The patch of the target that this binder covers is a mixed one. Short stretches of helix, strand and loop meet there, and they bring greasy side chains, acidic and basic ones, and exposed backbone close together. A binder therefore has both oily ground to cover and polar partners to satisfy.

The target is a gamma-glutamylcyclotransferase from Flavobacteriaceae, and the chain used here may be only one domain of it. The binder is a nanobody, a single antibody domain that usually grips with three loops, CDR1, CDR2 and CDR3. Both chains are numbered straight through from their first residue, so the numbers differ from the usual antibody schemes.

Target sequence: MPLLFSYGTLQLPNVQISLFNRFLDGEKDSLSGFKEVKLHIKDPLVVGLSEKETHIIIEPTNNAEDIVHGIIFELTETELIRADNYETDDYKRELAMFESGKEAWVYVRK

Starting binder sequence: QVQLVESGGGLVQVGGSLRLSCVVSGSTFDDALVGWYRQAPGKRREMVADIYNEDIIHYAGSVKGRFTISRDNAKKTSYLQMNNVKPEDTGVYYCRLLLGGLYWGQGTQVTVSS

Co-folded model of the target and the binder:
Amino acid sequence: MPLLFSYGTLQLPNVQISLFNRFLDGEKDSLSGFKEVKLHIKDPLVVGLSEKETHIIIEPTNNAEDIVHGIIFELTETELIRADNYETDDYKRELAMFESGKEAWVYVRK
Amino acid sequence: QVQLVESGGGLVQVGGSLRLSCVVSGSTFDDALVGWYRQAPGKRREMVADIYNEDIIHYAGSVKGRFTISRDNAKKTSYLQMNNVKPEDTGVYYCRLLLGGLYWGQGTQVTVSS
Repeated sequence: MPLLFSYGTLQLPNVQISLFNRFLDGEKDSLSGFKEVKLHIKDPLVVGLSEKETHIIIEPTNNAEDIVHGIIFELTETELIRADNYETDDYKRELAMFESGKEAWVYVRK
Repeated sequence: QVQLVESGGGLVQVGGSLRLSCVVSGSTFDDALVGWYRQAPGKRREMVADIYNEDIIHYAGSVKGRFTISRDNAKKTSYLQMNNVKPEDTGVYYCRLLLGGLYWGQGTQVTVSS
């Protein structure tokens, strides 16, 4: 099953039940070389689901001491597509290596 | 700082009952998913039950019908009522909170003896 690292609203139980009709299993992990940036979300469907107008997005740095903390979730390929549709056009999905040694998908600034 | 404190563990005879409590501080509670997990010696930590609200509750197959999870939002507390306990229920029971992060308690030992 695909692994997805979430640092934002995909961690929220209300978002998970709305998108996946279940709660995801997850473990804490961290991603080095990235920093968090605030993003204002205008899409009323995303804001309605998350109940938040300000989301977090990450972008790469040249500094391995910059760390993003989050949760790696195990999900199906179909659920990953639902996550893609939930994330706005500001995000792209890519594979990364995490501090645990796991490889997982992560949404980063396009 | 988010803190989860489990209590109520101990020794219980096969077929007996025990109630575990998890008190949460340093976070909102009403919109969180609260879970109970357990770990027997030499085994991976496994989900026992979780609760989002009175309509959305899940149990592991091994405990369904014997255990009941509940929450009291005013007290920021979750309860796990363990009835008709079996030797395989022995382990350390952990409370888990999922909201804008993932948080664990330190655990409370449950030992089922004959």

On the target, the helices offer Gln11, Pro13, Asn14, Gln16 and Ile17. The strands offer Gly26, Glu27, Lys28, Ile71, Phe73 and Glu74, and the loops add Tyr7, Gly8, Leu12, Asn21, Arg22, Phe23, Leu24 and Asp25. The structures and the binding outcomes here are all computed, not measured, so experiments may tell a different story. The model finds no trustworthy placement for the starting binder, so its contacts are unknown.

Following Y52T/L98V, how does the binder compare with the best design so far, which is the starting one? It is predicted to bind worse, so the starting design stays. Tyr52 sits in CDR2 and Leu98 in CDR3. One replacement trades an aromatic ring for a small polar group, and the other trims a greasy side chain. Neither version is placed reliably, so the contacts cannot say which replacement matters.

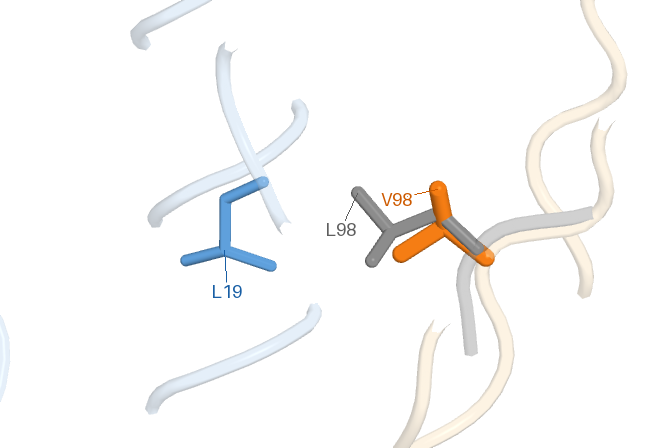
L98V in close-up, with the old side chain in gray, the new one in orange and the target's Leu19 in blue. Each close-up shows one of several predicted models, with close polar atoms joined by dashes; the text follows the consensus of the predictions, so the two can differ.

After L33Y/D50M, does the binder hold the target more or less avidly? Less avidly, the model expects, and the starting design is kept. Leu33, in CDR1, becomes a larger aromatic residue with a hydroxyl, while Asp50, in CDR2, gives up its negative charge for a long greasy chain. With no dependable placement before or after, the cause stays open.

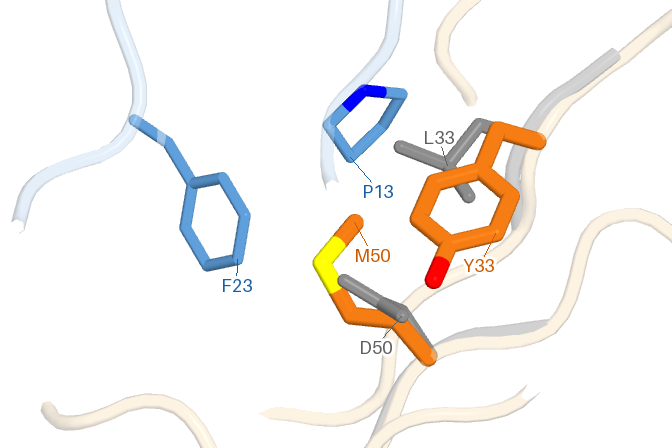
L33Y and D50M beside the target's Pro13 and Phe23.

Could you tell me, please, whether the D31E/L99Q/L102D variant loses or gains affinity relative to the best design so far? It is predicted to lose affinity, and the starting design remains in place. Asp31 in CDR1 keeps its charge and grows slightly longer. In CDR3, Leu99 turns polar and Leu102 turns acidic. The model cannot settle how either version sits, so no single replacement can be blamed.

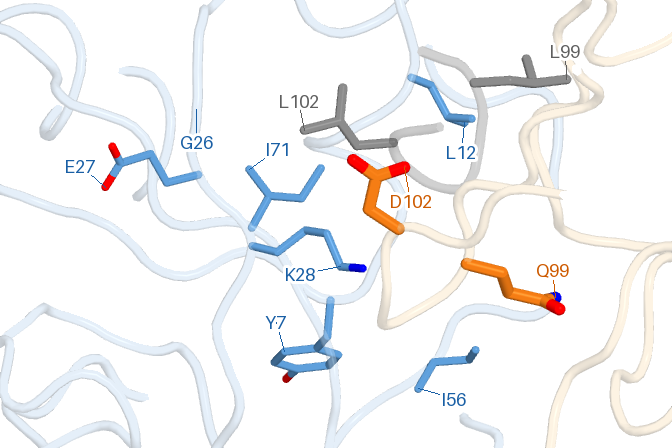
L99Q and L102D, drawn with target residues including Leu12, Glu27, Lys28 and Ile71.

Is the I56N/L98N/G101T variant better, worse, or the same as the best design so far for binding the target? Worse, by the model's estimate, so it is not carried forward. Ile56 in CDR2 and Leu98 in CDR3 both swap a greasy side chain for a polar one, and Gly101 in CDR3 gains a side chain where it had none. Again there are no reliable contacts to explain the result.

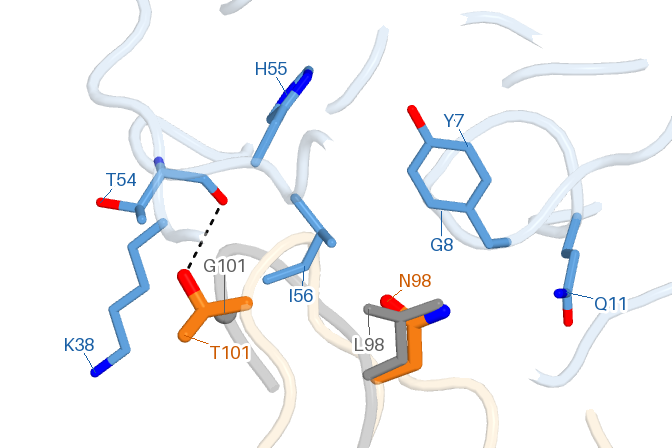
L98N and G101T, drawn with target residues including Tyr7, Gly8, Gln11 and His55.

For binding to the target, is the L33I/L98M variant an upgrade or a downgrade? A downgrade, according to the prediction, and the starting design still stands. Both replacements are conservative, since Leu33 in CDR1 and Leu98 in CDR3 each give way to another greasy residue. Without a firm placement of either version, the reason remains unknown.

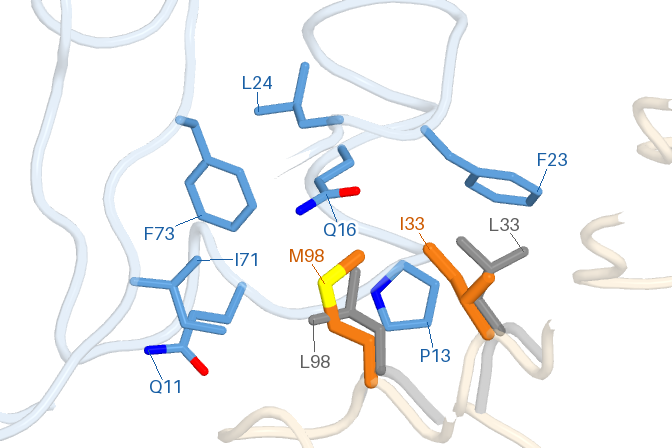
L33I and L98M, drawn with target residues including Pro13, Phe23, Ile71 and Phe73.

Following G100Q, how does the binder compare with the best design so far? It is predicted to bind far better, and it becomes the new best. Residue 100 is in CDR3. As glycine it has no side chain to offer, and its binder has no dependable placement. As glutamine it is confidently placed, and its side chain hydrogen-bonds to the backbone of the target's Gly8. This is the only replacement made, so the gain belongs to it, probably because a polar side chain now reaches a polar partner.

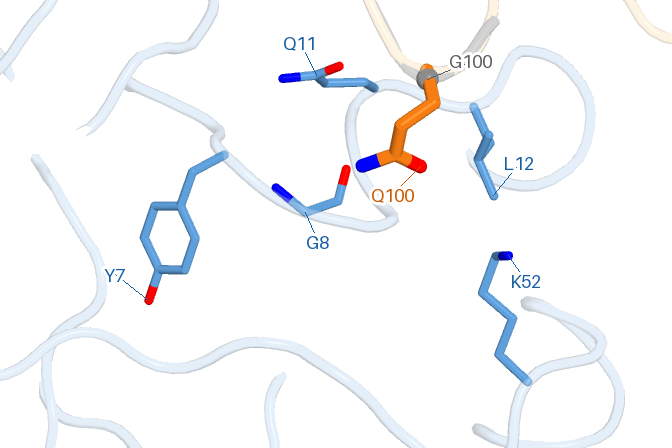
G100Q beside the target's Gly8, Gln11 and Leu12.

After L33I, now tried alone on the Gln100 design, does the binder hold the target more or less avidly? Much less avidly, the model predicts, and the Gln100 design stays. Leu33 packs against the target's Pro13 and Phe23, whereas with isoleucine the placement is no longer trustworthy. The two residues are equally greasy and equal in size, differing only in shape, so the contacts do not really explain so large a drop.

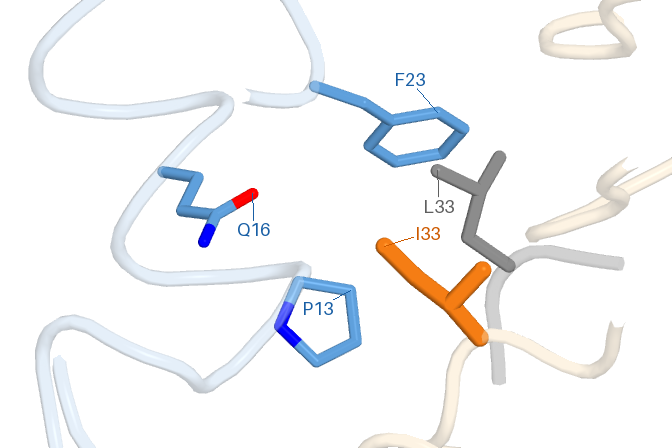
L33I beside the target's Pro13, Gln16 and Phe23.

Could you tell me, please, whether the L33F/Y52V variant loses or gains affinity relative to the best design so far? It is expected to lose a great deal, so the Gln100 design is kept. Leu33 and Tyr52 both rest on Pro13 and Phe23 of the target, one from CDR1 and the other from CDR2. Phenylalanine makes the first bulkier, valine makes the second smaller, and the confident placement disappears. This pair alone cannot tell which replacement does the harm.

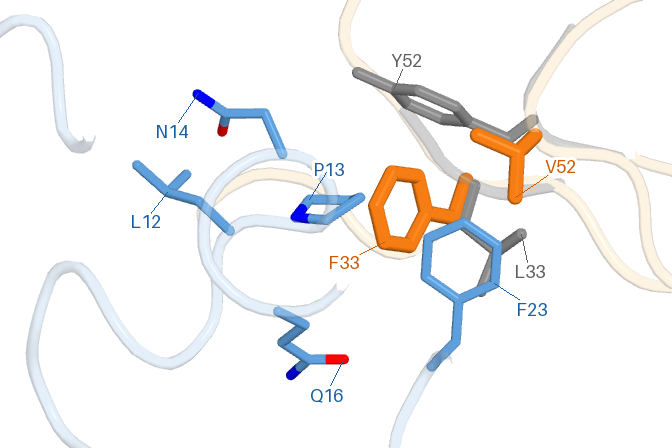
L33F and Y52V, with the variant laid onto the earlier design's pose, near the target's Pro13 and Phe23.

Is the L102I variant better, worse, or the same as the best design so far for binding the target? Far worse, by prediction, and the Gln100 design remains. Leu102, in CDR3, packs against Glu27, Lys28 and Ile71 of the target, and its backbone hydrogen-bonds to Lys28. Isoleucine keeps that hydrogen bond and the contact with Ile71, touches Gly26, and gives up Glu27 and Lys28. That is a modest change on paper, and it does not obviously account for so large a fall.

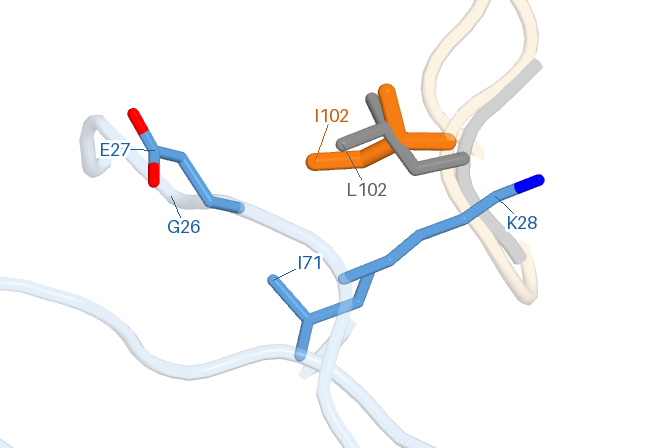
L102I beside the target's Gly26, Glu27, Lys28 and Ile71.

For binding to the target, is the D30S/Q100G variant an upgrade or a downgrade? A large downgrade, the model says, so it is set aside. Asp30, in CDR1, has no lasting contact with the target to lose. Gln100 does, through its side chain's hydrogen bond to the Gly8 backbone, and glycine cannot replace it. The earlier G100Q comparison already shows that this position matters by itself, so losing the glutamine is a likely cause, though D30S is not tested alone.

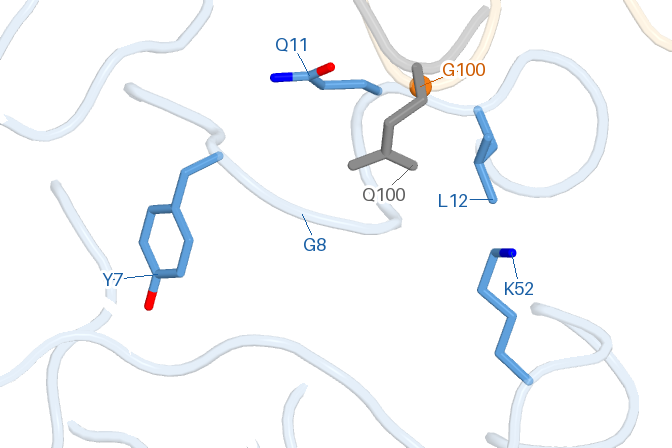
Q100G beside the target's Gly8, Gln11 and Leu12.

Following L33V/Q100L/G101W, how does the binder compare with the best design so far? It is predicted to bind far worse, and the Gln100 design holds its place. Before the change, Leu33 packs on the target's Pro13 and Phe23, the Gln100 side chain bonds to the Gly8 backbone, and the backbone of Gly101 hydrogen-bonds to Gln11. Afterwards none of the three can be placed with confidence. Swapping glycine for bulky tryptophan may crowd the loop, but the trio does not isolate it.

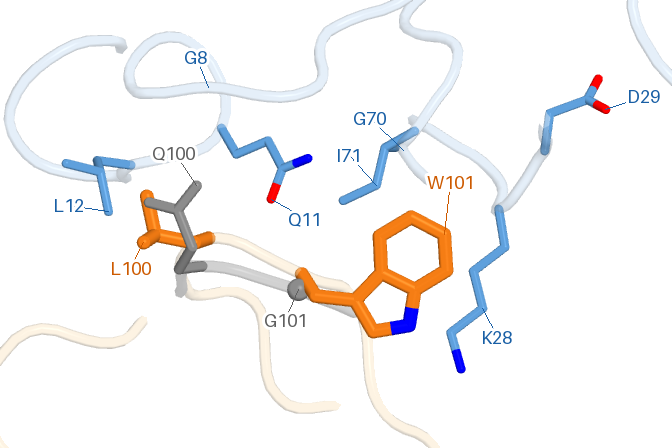
Q100L and G101W, with the variant laid onto the earlier design's pose, near the target's Gly8, Gln11 and Leu12.

After Y52V, made on its own this time, does the binder hold the target more or less avidly? Far less avidly, it is predicted, and the Gln100 design is retained. Tyr52 in CDR2 lies against Pro13 and Phe23 of the target. Valine is greasy too, but it is much smaller and has no ring, so it probably covers too little of that surface. The binder loses its dependable placement.

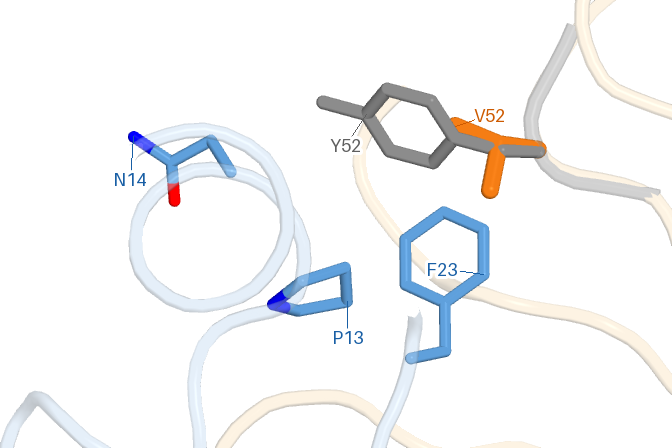
Y52V, with the variant laid onto the earlier design's pose, near the target's Pro13, Asn14 and Phe23.

Could you tell me, please, whether the L33V/H58Q/L102I variant loses or gains affinity relative to the best design so far? It is predicted to gain, and it becomes the new best. Val33 keeps the packing on the target's Pro13 and Phe23. In CDR2, His58 packs on Phe23, while Gln58 packs on Arg22 and its side chain hydrogen-bonds to the backbone of Asn21. Ile102 packs on Gly26, Glu27 and Ile71, but its backbone bond to Lys28 is gone, as is the Gln100 side chain's bond to Gly8. Elsewhere in the binder, Tyr37 now packs on Asp25, Arg44 forms a salt bridge with Glu74, and Arg45 forms one with Asp25. The new salt bridges may outweigh the lost bonds, but the three replacements cannot be credited separately.

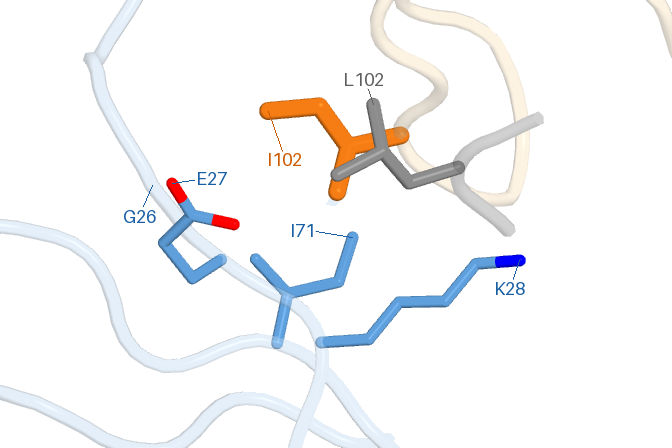
L102I beside the target's Gly26, Glu27, Lys28 and Ile71.

Is the L99S/Q100F variant better, worse, or the same as the best design so far for binding the target? Better, in the model's view, so it is carried forward. Residue 99, in CDR3, only grazes Gln11, Leu12 and Pro13 of the target, as leucine and as serine alike. Gln100 packs on Leu12 alone, while Phe100 also packs on Gly8 and Gln11. The broader cover from a large aromatic side chain is a plausible reason, though the two replacements arrive together.

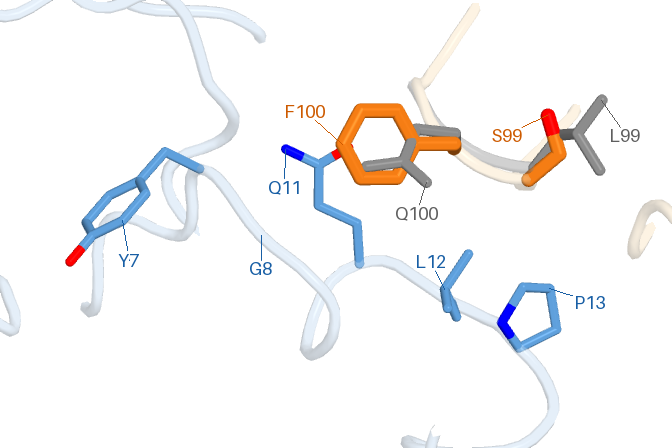
L99S and Q100F beside the target's Gly8, Gln11, Leu12 and Pro13.

For binding to the target, is the D50T/Y103H variant an upgrade or a downgrade? A large downgrade, as predicted, and the Phe100 design stays. Asp50 in CDR2 packs on the target's Phe23, and Tyr103 in CDR3 packs on Lys28. Threonine removes a charge and histidine is a smaller ring, and neither is confidently placed. Which one does the damage cannot be told from the pair.

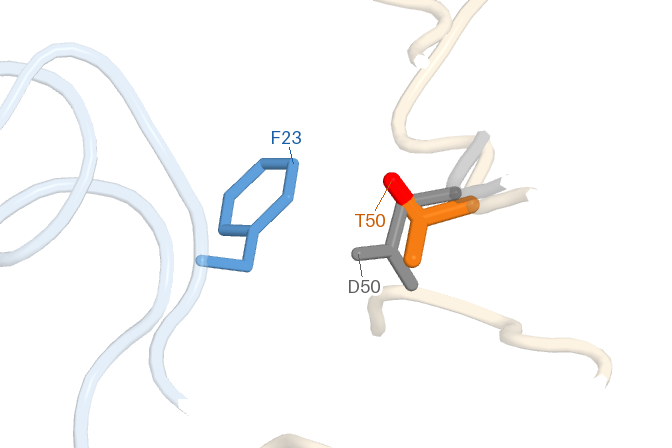
D50T beside the target's Phe23.

Following I56K, how does the binder compare with the best design so far? It is predicted to bind worse, and the Phe100 design is kept. Ile56, in CDR2, packs on both Ile17 and Phe23 of the target. Lysine still packs on Ile17 but loses Phe23, perhaps because a charged side chain is less at home against greasy neighbors.

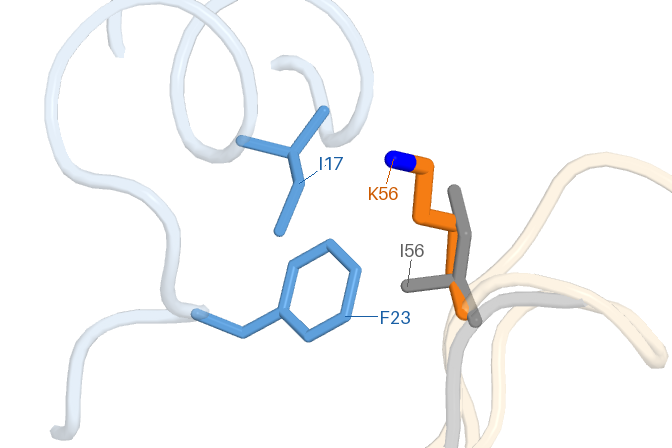
I56K beside the target's Ile17 and Phe23.

The best design overall is therefore the one that carries L33V/H58Q/L99S/Q100F/L102I relative to the start. It is predicted to bind far better than the starting design, and its placement is confident.

Final binder sequence: QVQLVESGGGLVQVGGSLRLSCVVSGSTFDDAVVGWYRQAPGKRREMVADIYNEDIIQYAGSVKGRFTISRDNAKKTSYLQMNNVKPEDTGVYYCRLLSFGIYWGQGTQVTVSS

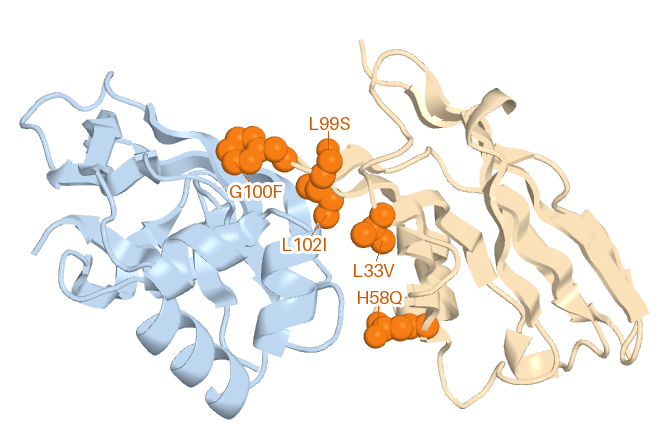
The whole final complex, with the target in pale blue, the binder in pale orange and the side chains that differ from the start as orange spheres.

What does this target want from a binder? The predictions favor a greasy and aromatic cover over Pro13, Ile17 and Phe23 of the target. Tyr52 is the clearest case, since valine alone is costly there. Ile56 also earns its place, and lysine alone weakens the predicted binding. At position 33, leucine and valine can both serve, but isoleucine alone fails, so greasiness is not the whole story. Asp50 is best left as it is, although its replacements are only ever tried in pairs.

In CDR3, position 100 needs a side chain that reaches the target. Glutamine is clearly favored over glycine, and phenylalanine looks better still, with the caution that it comes together with L99S. Gly101 meets Gln11 through its backbone, and both attempts to give it a side chain fail in company with other replacements. Position 102 depends on its surroundings, because isoleucine hurts alone yet sits in the best design. Tyr103 is worth keeping against Lys28, though histidine is never tested there by itself.

Around the edge, polar and charged partners matter. Gln58 suits the exposed backbone at Asn21, and Arg44 and Arg45 suit the acidic Asp25, Glu27 and Glu74, though neither arginine is ever replaced to check. What the predictions advise against is shrinking Tyr52, putting a charge at position 56, emptying position 100, and assuming that a replacement which fails in one design must fail in the next.